# Tuning a minibinder against an actinomycete cytochrome c domain

How can a small protein grip a surface that is both oily and charged? The site on this cytochrome c domain-containing protein from Actinomycetota mixes a proline and an exposed tyrosine with small polar side chains and several arginines. A partner must cover the nonpolar surface while compensating polar groups for the water they lose.

Target sequence: MVRKLAAVLSAALVLGACTGQPSSDATGEQIYRQICANCHGPNLEGRVGPALGPGSNAATQPDSYLETTILRGRGSMPSFRSTLDDEQVQRVISFIREVQGG

Starting minibinder, 85 residues: MSDEEILEALRRIGRRSSIREVQKRLARATEKRGYKAVIVDDDVFVFEDDVVKAVIDGGRVEVWAEDVEGALRILTPIVEEVEAQ

Predicted complex (target, then binder):
């Protein structure tokens, strides 16, 4: 009984404590700060997740690589398919590219 | 091949070789056919014209794709070649 409730709550916590679903009109920067920055750093410098800024591997890959990674997840990075819609994913990608020098 | 047949073939390949050796063979077979392959951790990303068509997760032995039929078209000859090696 307790294990079932803990499992459900744990799944929610795995998607990132303190992160809710971003508003439909959130900018890419707002989404990045709400969802991505805890792992990738507030300035895309990397923390537990890899750097995303200038000179990063992500900077050398097509947008489809970033989109797939966000939607599918990879390793300890969770999938954000249930958290972000397609437009929000594109806004986050555009923000990341802007920081990289776009 | 069907998606189930691809996964079964990948499991057979994985029993014979390390994840890193399997990744190298998949990447070479991918690039031989004019596609791009990128290895990241346990994954092989397969691109057609800068669009990810499939991600092969060698750790969990899974394949991710948005367009399953497109992915099967690309992956079938790749997986057949690697299994034959």
């Amino acid at each position: 009984m307790v294990r079932k409730l803990a499992a459900v709550l744990s799944a929610a916590l795995v998607l990132g404590a303190c992160t809710g679903q971003p508003s439909s009109d959130a900018t890419g920067e707002q989404i990045y700060r709400q969802i991505c920055a805890n792992c990738h750093g507030p300035n895309l410098e990397g923390r537990v997740g890899p750097a995303l800024g200038p000179g990063s591997n992500a900077a050398t890959q097509p947008d489809s690589y970033l989109e797939t990674t966000i939607l599918r997840g990879r390793g300890s990075m969770p999938s954000f398919r249930s958290t972000l819609d397609d437009e929000q994913v594109q806004r986050v990608i555009s923000f990341i590219r802007e920081v990289q020098g776009g | 091949m069907s998606d189930e047949e691809i996964l079964e073939a990948l499991r057979r390949i994985g029993r014979r070789s390390s994840i890193r050796e399997v990744q190298k063979r998949l990447a070479r077979a991918t690039e031989k056919r004019g596609y791009k392959a990128v290895i990241v951790d346990d994954d092989v990303f397969v691109f057609e014209d800068d669009v990810v068509k499939a991600v092969i997760d060698g750790g969990r032995v899974e394949v991710w794709a948005e367009d399953v039929e497109g992915a099967l078209r690309i992956l079938t000859p790749i997986v057949e070649e690697v299994e034959a090696q």

All structures and binding effects described here came from computational prediction, and none was measured at the bench. Each variant was built on, and compared with, the best design up to that point, called the template.

## 1. K36L + D50E

K36L + D50E was predicted to destabilize the complex severely. In the template, the binder's Lys36 hydrogen-bonded to target Gln61, and its loop residue Asp50 rested against target Pro62. Leucine's side chain cannot make that bond, and glutamate is longer than aspartate, but no reliable binding pose emerged to show which mattered.

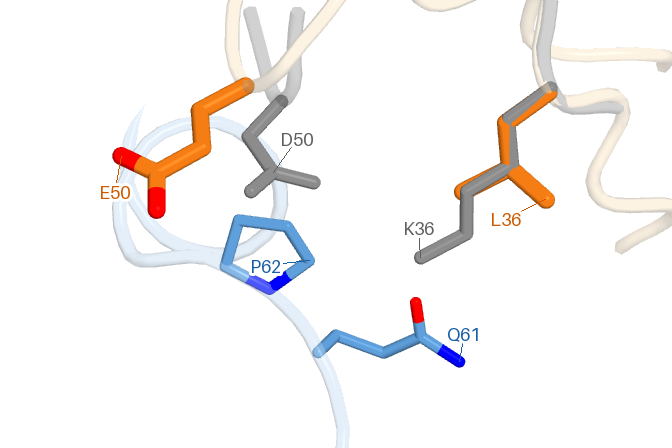
K36L and D50E, overlaid on the template's pose near target Gln61 and Pro62, with old side chains gray, new ones orange and target residues blue. Each close-up shows one of several predicted models, with close polar atoms joined by dashes; the text goes by what most predictions agree on, which may be fewer bonds.

## 2. F45W + W64T + E66L

A large predicted destabilization followed F45W + W64T + E66L. Phe45, on the binder's second strand, had touched target Tyr65, Thr68 and Arg74. Trp64, on its fourth, had covered target Thr68 and Arg72, while the binder's Glu66 paired with target Arg81. The new pose was uncertain; losing both a broad ring and a charge pair may have contributed.

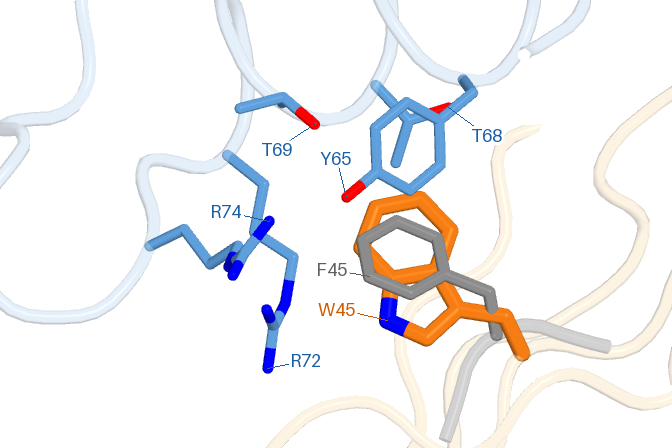
F45W beside target Tyr65, Thr68, Thr69, Arg72 and Arg74.

## 3. F47V + D50N

F47V + D50N was predicted to destabilize the complex greatly. On the binder's second strand, Phe47 had spanned target Pro62 and Tyr65, whereas valine only grazed Pro62. The binder's Asn50 still met Pro62, and its Val52 gained contact with Tyr65, which apparently could not make up for the missing ring.

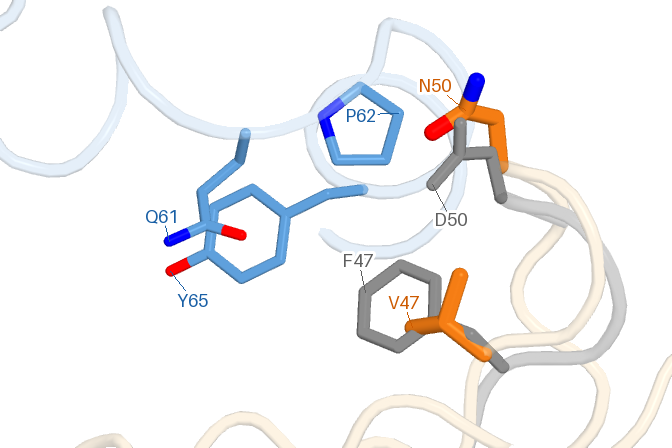
F47V and D50N near target Gln61, Pro62 and Tyr65.

## 4. K36R + D43L + F45S

With K36R + D43L + F45S, the modelled complex was strongly destabilized and had no dependable pose. The binder's Asp43 had formed a salt bridge with target Arg72 and touched Arg74. Leucine removed that charge and serine removed the nearby ring, plausibly outweighing the conservative arginine swap.

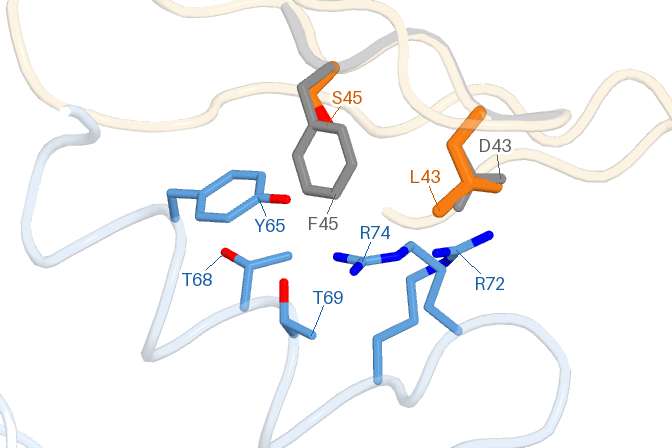
F45S and D43L, overlaid on the template's pose near target Tyr65, Thr68, Thr69, Arg72 and Arg74.

## 5. V40M + D43Q + W64E

V40M + D43Q + W64E was also predicted to be highly destabilizing. Val40, on the binder's first strand, had contacted target Tyr65 and Arg74. The other two changes stripped an acid and a ring from beside target Arg72. The new glutamate might have paired with an arginine, but no clear pose formed.

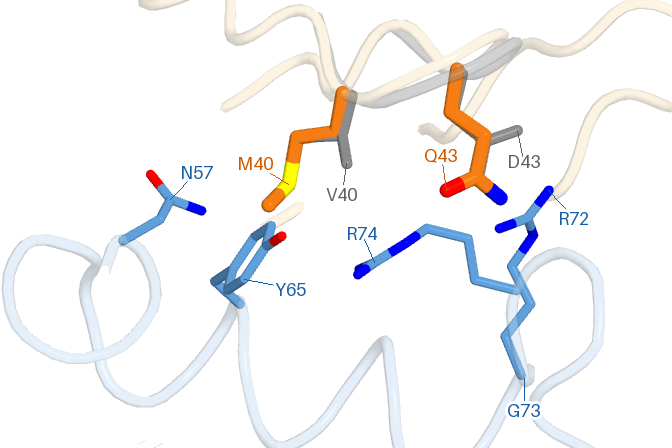
V40M and D43Q, overlaid on the template's pose near target Asn57, Tyr65, Arg72, Gly73 and Arg74.

## 6. F45L + E66K

The prediction for F45L + E66K was a destabilized complex. The binder's Leu45 kept target Tyr65 but lost Thr68 and Arg74. Its Lys66 bridged to target Glu67 instead of Arg81. The reversed charge thus found a partner, which may have softened the loss of packing.

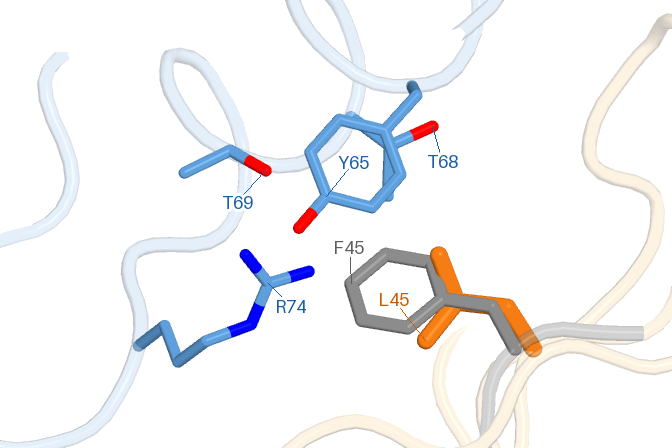
F45L among target Tyr65, Thr68, Thr69 and Arg74.

## 7. V38K + V40H + D41Q

V38K + V40H + D41Q was predicted to destabilize the complex sharply. The binder's Lys38 kept valine's contact with target Gln61, reached Tyr65 and hydrogen-bonded to Asn57. Its His40 bonded to target Arg74 but left Tyr65. Meanwhile, its Gln41 gave up a salt bridge to Arg74, and its Phe45 lost target Thr68. Added hydrogen bonds did not guarantee a better design.

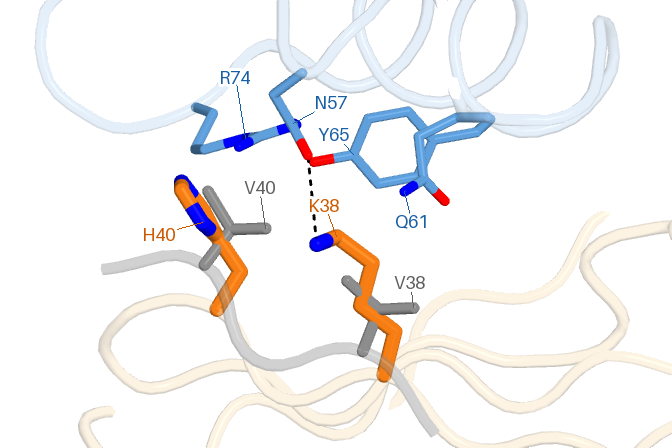
V40H and V38K near target Asn57, Gln61, Tyr65 and Arg74.

## 8. V52A + W64L

The two changes V52A + W64L brought a major predicted destabilization, leaving the pose unresolved. Val52, on the binder's third strand, had nestled against target Ser64 and Thr68, with a backbone hydrogen bond to Ser64. Alanine could still offer that bond, so reduced cover over Thr68 from both smaller side chains is a likelier explanation.

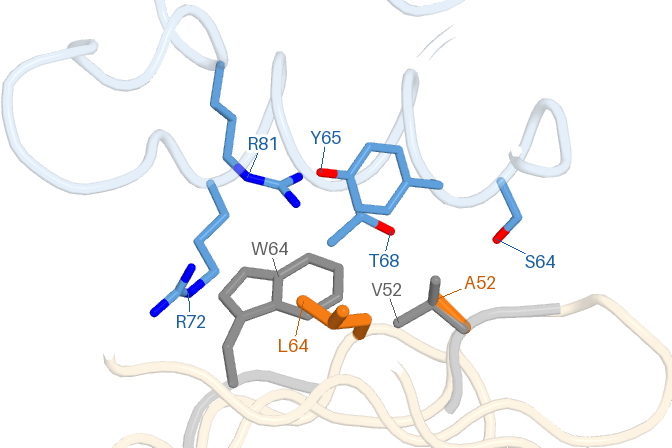
V52A and W64L, overlaid on the template's pose near target Ser64, Tyr65, Thr68, Arg72 and Arg81.

## 9. K36R + D43N + F47R

K36R + D43N + F47R was computed to destabilize the complex heavily, and the binder could not be placed reliably. Asparagine kept the shape of the binder's Asp43 without the charge that paired with target Arg72. Arg47 put a charge where a ring had covered target Pro62 and Tyr65. Either could have been costly.

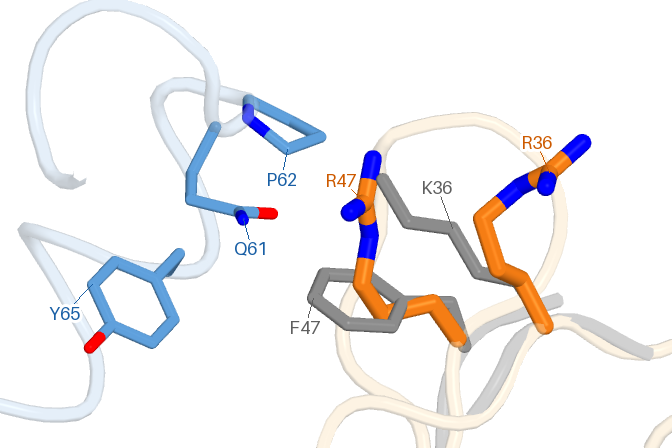
F47R and K36R, overlaid on the template's pose near target Gln61, Pro62 and Tyr65.

## 10. D43E + F47L

For D43E + F47L, the predicted destabilization was large. The binder's Glu43 preserved the salt bridge to target Arg72 and the contact with Arg74. However, its Leu47 reached only target Pro62, losing Tyr65, and its Glu66 parted from target Arg81. Even mild substitutions may have shifted how the sheet sat.

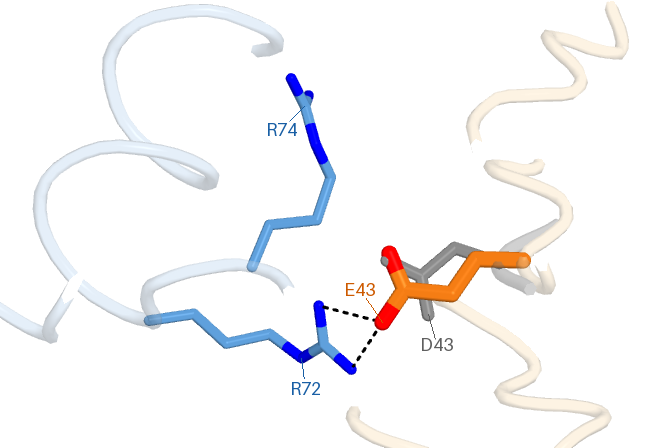
D43E beside target Arg72 and Arg74.

## 11. F47V + V51H + W64T

F47V + V51H + W64T was predicted to destabilize the complex drastically, with no trustworthy pose. The binder's Val51 had only brushed target Ser64, so replacing two well-engaged aromatic rings with small branched side chains seems the more probable cause.

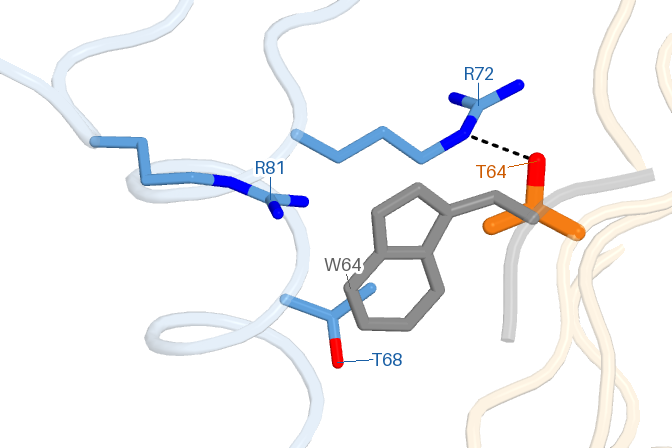
W64T near target Thr68, Arg72 and Arg81.

## 12. K36Q + F47I + V55T

Combining K36Q + F47I + V55T gave a strongly destabilized model with an uncertain pose. The binder's Val55 had lain against target Arg72, and threonine made that contact point more polar. Gln36 could in principle still bond to target Gln61, but Ile47 lacked phenylalanine's flat face.

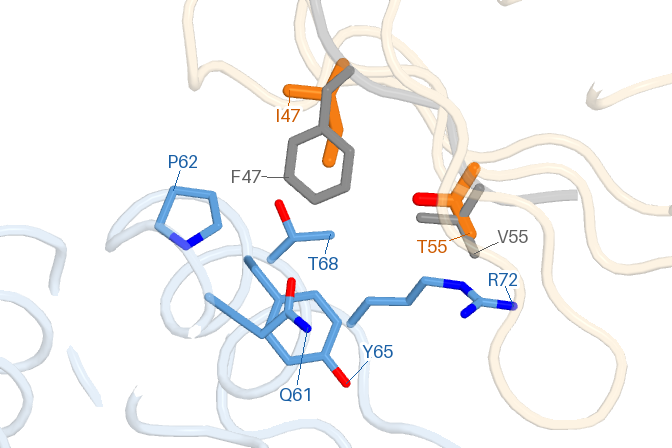
F47I and V55T near target Gln61, Pro62, Tyr65, Thr68 and Arg72.

## 13. V40I + F45W + F47Y

V40I + F45W + F47Y was predicted to destabilize the complex. The binder's Ile40 kept target Arg74 but lost Tyr65, while its Trp45 kept Tyr65 and Thr68 but lost Arg74. Its Tyr47 merely skimmed target Gln61, Pro62 and Tyr65. Three enlarged neighbors may have crowded one another.

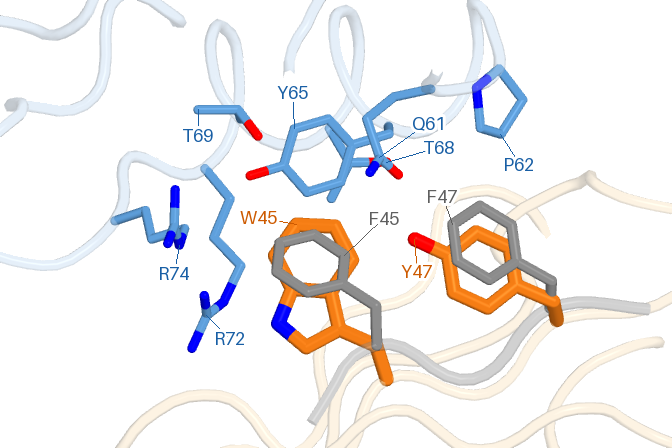
F45W and F47Y near target Gln61, Pro62, Tyr65, Thr68, Thr69, Arg72 and Arg74.

## 14. V55I + D57N

Predicted destabilization also resulted from V55I + D57N, both on the binder's third strand. Ile55 still leaned on target Arg72, but Asn57 hardly reached it, whereas aspartate had made a salt bridge. The binder's Phe45 also lost target Thr68. The missing charge is a plausible cause.

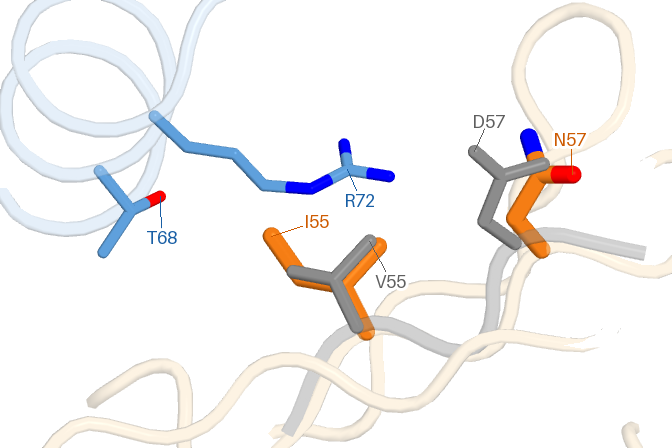
V55I and D57N beside target Thr68 and Arg72.

## 15. D43V + F47W

D43V + F47W was predicted to destabilize the complex severely, and no convincing pose remained. Valine could not pair with target Arg72, and tryptophan may have been too bulky for the space beside target Pro62 and Tyr65.

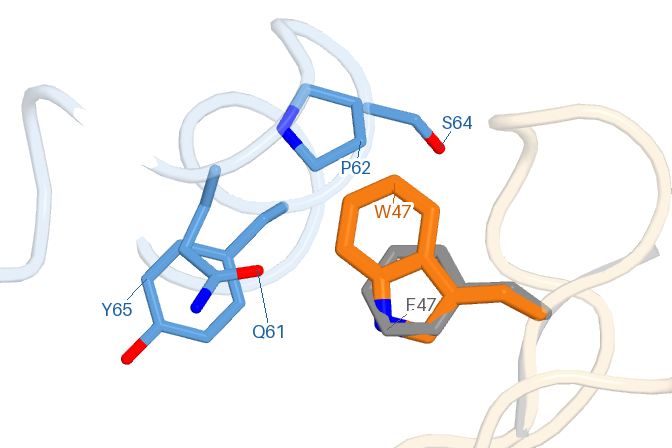
F47W, overlaid on the template's pose near target Gln61, Pro62, Ser64 and Tyr65.

## 16. E8R + F45Y + W64Y

E8R + F45Y + W64Y was predicted to stabilize the complex and became the template. The binder's Tyr45 stayed against target Tyr65, dropped the Thr68 contact and hydrogen-bonded to Thr69 and Arg74. Its Tyr64 still covered target Thr68 and Arg72 and added a hydrogen bond to Arg81. Position 8, in the binder's first helix, made no lasting target contact before or after. The tyrosines probably helped by combining a ring with a hydroxyl, though no change was tested alone.

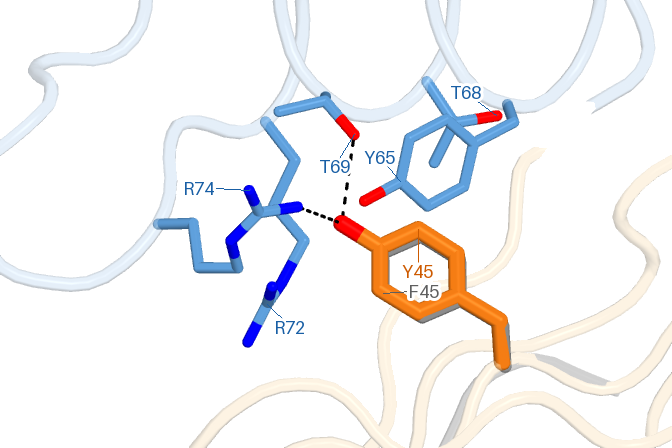
F45Y among target Tyr65, Thr68, Thr69, Arg72 and Arg74.

## 17. D43I + E66K

On this template, D43I + E66K produced a large predicted destabilization and no settled pose. It removed the binder acids that paired with target Arg72 and Arg81. Lys66 had found another partner in variant 6, but losing both salt bridges may have been too much.

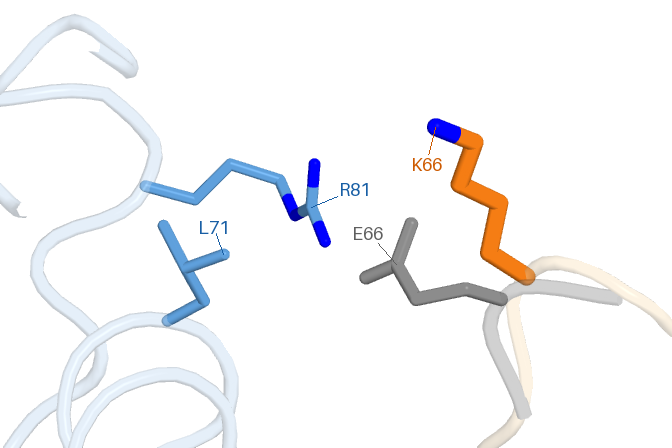
E66K, overlaid on the template's pose near target Leu71 and Arg81.

## 18. V38T + V40Y

V38T + V40Y was predicted to stabilize the complex, and both changes were carried forward. The binder's Thr38 kept valine's contact with target Gln61 and added a hydrogen bond to it. Its Tyr40 lay against target Arg74 but no longer touched Tyr65. The binder's Asp41 lost its salt bridge to Arg74, and its Asp43 lost contact with that residue too. Aromatic rings pair well with arginine, so Tyr40 may have taken over their role.

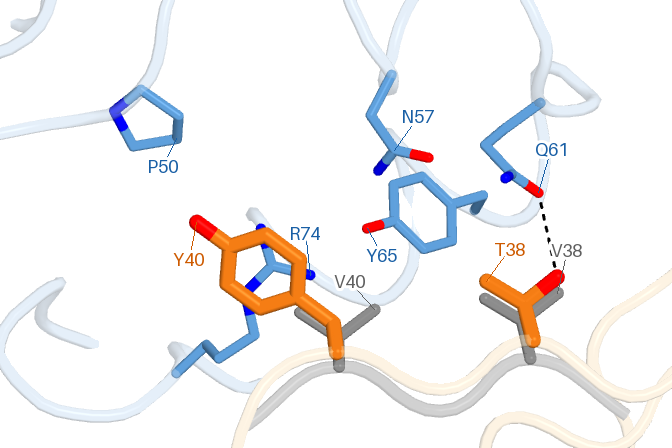
V40Y and V38T near target Pro50, Asn57, Gln61, Tyr65 and Arg74.

## 19. T38V + Y45F

T38V + Y45F was predicted to destabilize the complex greatly. Each change removed a binder hydroxyl. Val38 lost the hydrogen bond to target Gln61 and scarcely touched it, while Phe45 kept target Tyr65 but lost the bonds to Thr69 and Arg74. This suggested that at least one hydroxyl mattered, without showing which.

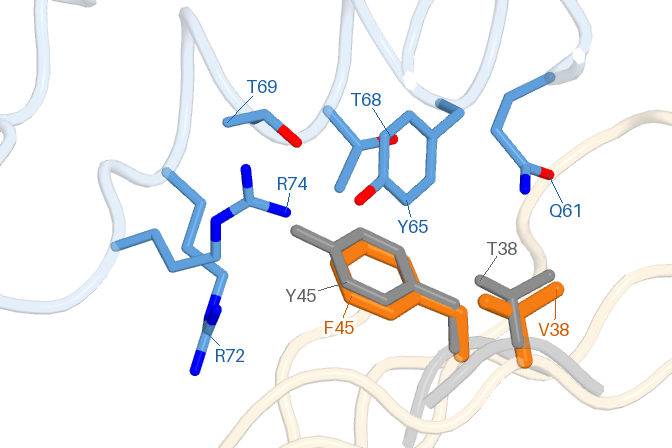
Y45F and T38V near target Gln61, Tyr65, Thr68, Thr69, Arg72 and Arg74.

## What this target wants from a binder

The best design was variant 18, carrying E8R + V38T + V40Y + F45Y + W64Y. Its complex was predicted to be far more stable than the starting one, with a confidently modelled interface.

Final sequence: MSDEEILRALRRIGRRSSIREVQKRLARATEKRGYKATIYDDDVYVFEDDVVKAVIDGGRVEVYAEDVEGALRILTPIVEEVEAQ

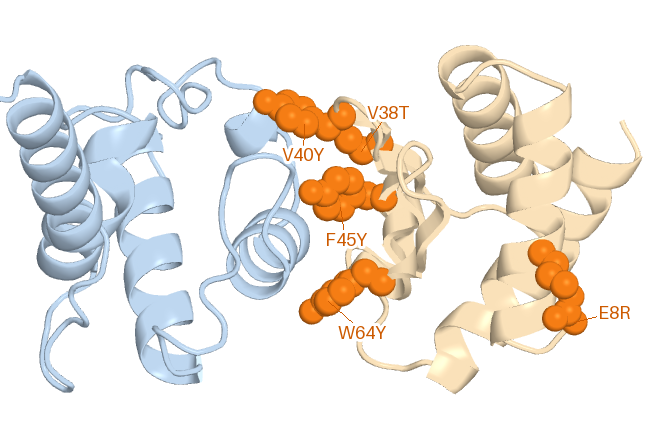
The final complex, with the target pale blue, the binder pale orange and side chains that differ from the start as orange spheres.

The predictions favored a sheet presenting aromatic rings and well-placed hydroxyls. On the binder, that meant Phe47 over target Pro62 and Tyr65, Tyr45 bonding to Thr69 and Arg74, Tyr64 across Thr68, Arg72 and Arg81, and Tyr40 against Arg74. The binder's Lys36 and Thr38 supplied hydrogen bonds to target Gln61, while its compact Asp50, Val52 and Val55 fitted against target Pro62, Ser64 and Arg72, respectively.

They also favored acids at binder positions 43 and 57 for target Arg72, and at 66 for Arg81, whereas the salt bridge from position 41 was expendable once Thr38 and Tyr40 were present. Since changes always came in groups, these preferences remain inferences. The predictions argue against neutralizing those three acids, replacing Phe47, putting nonaromatic side chains at 45 or 64, or removing the hydroxyls at 38 and 45 together.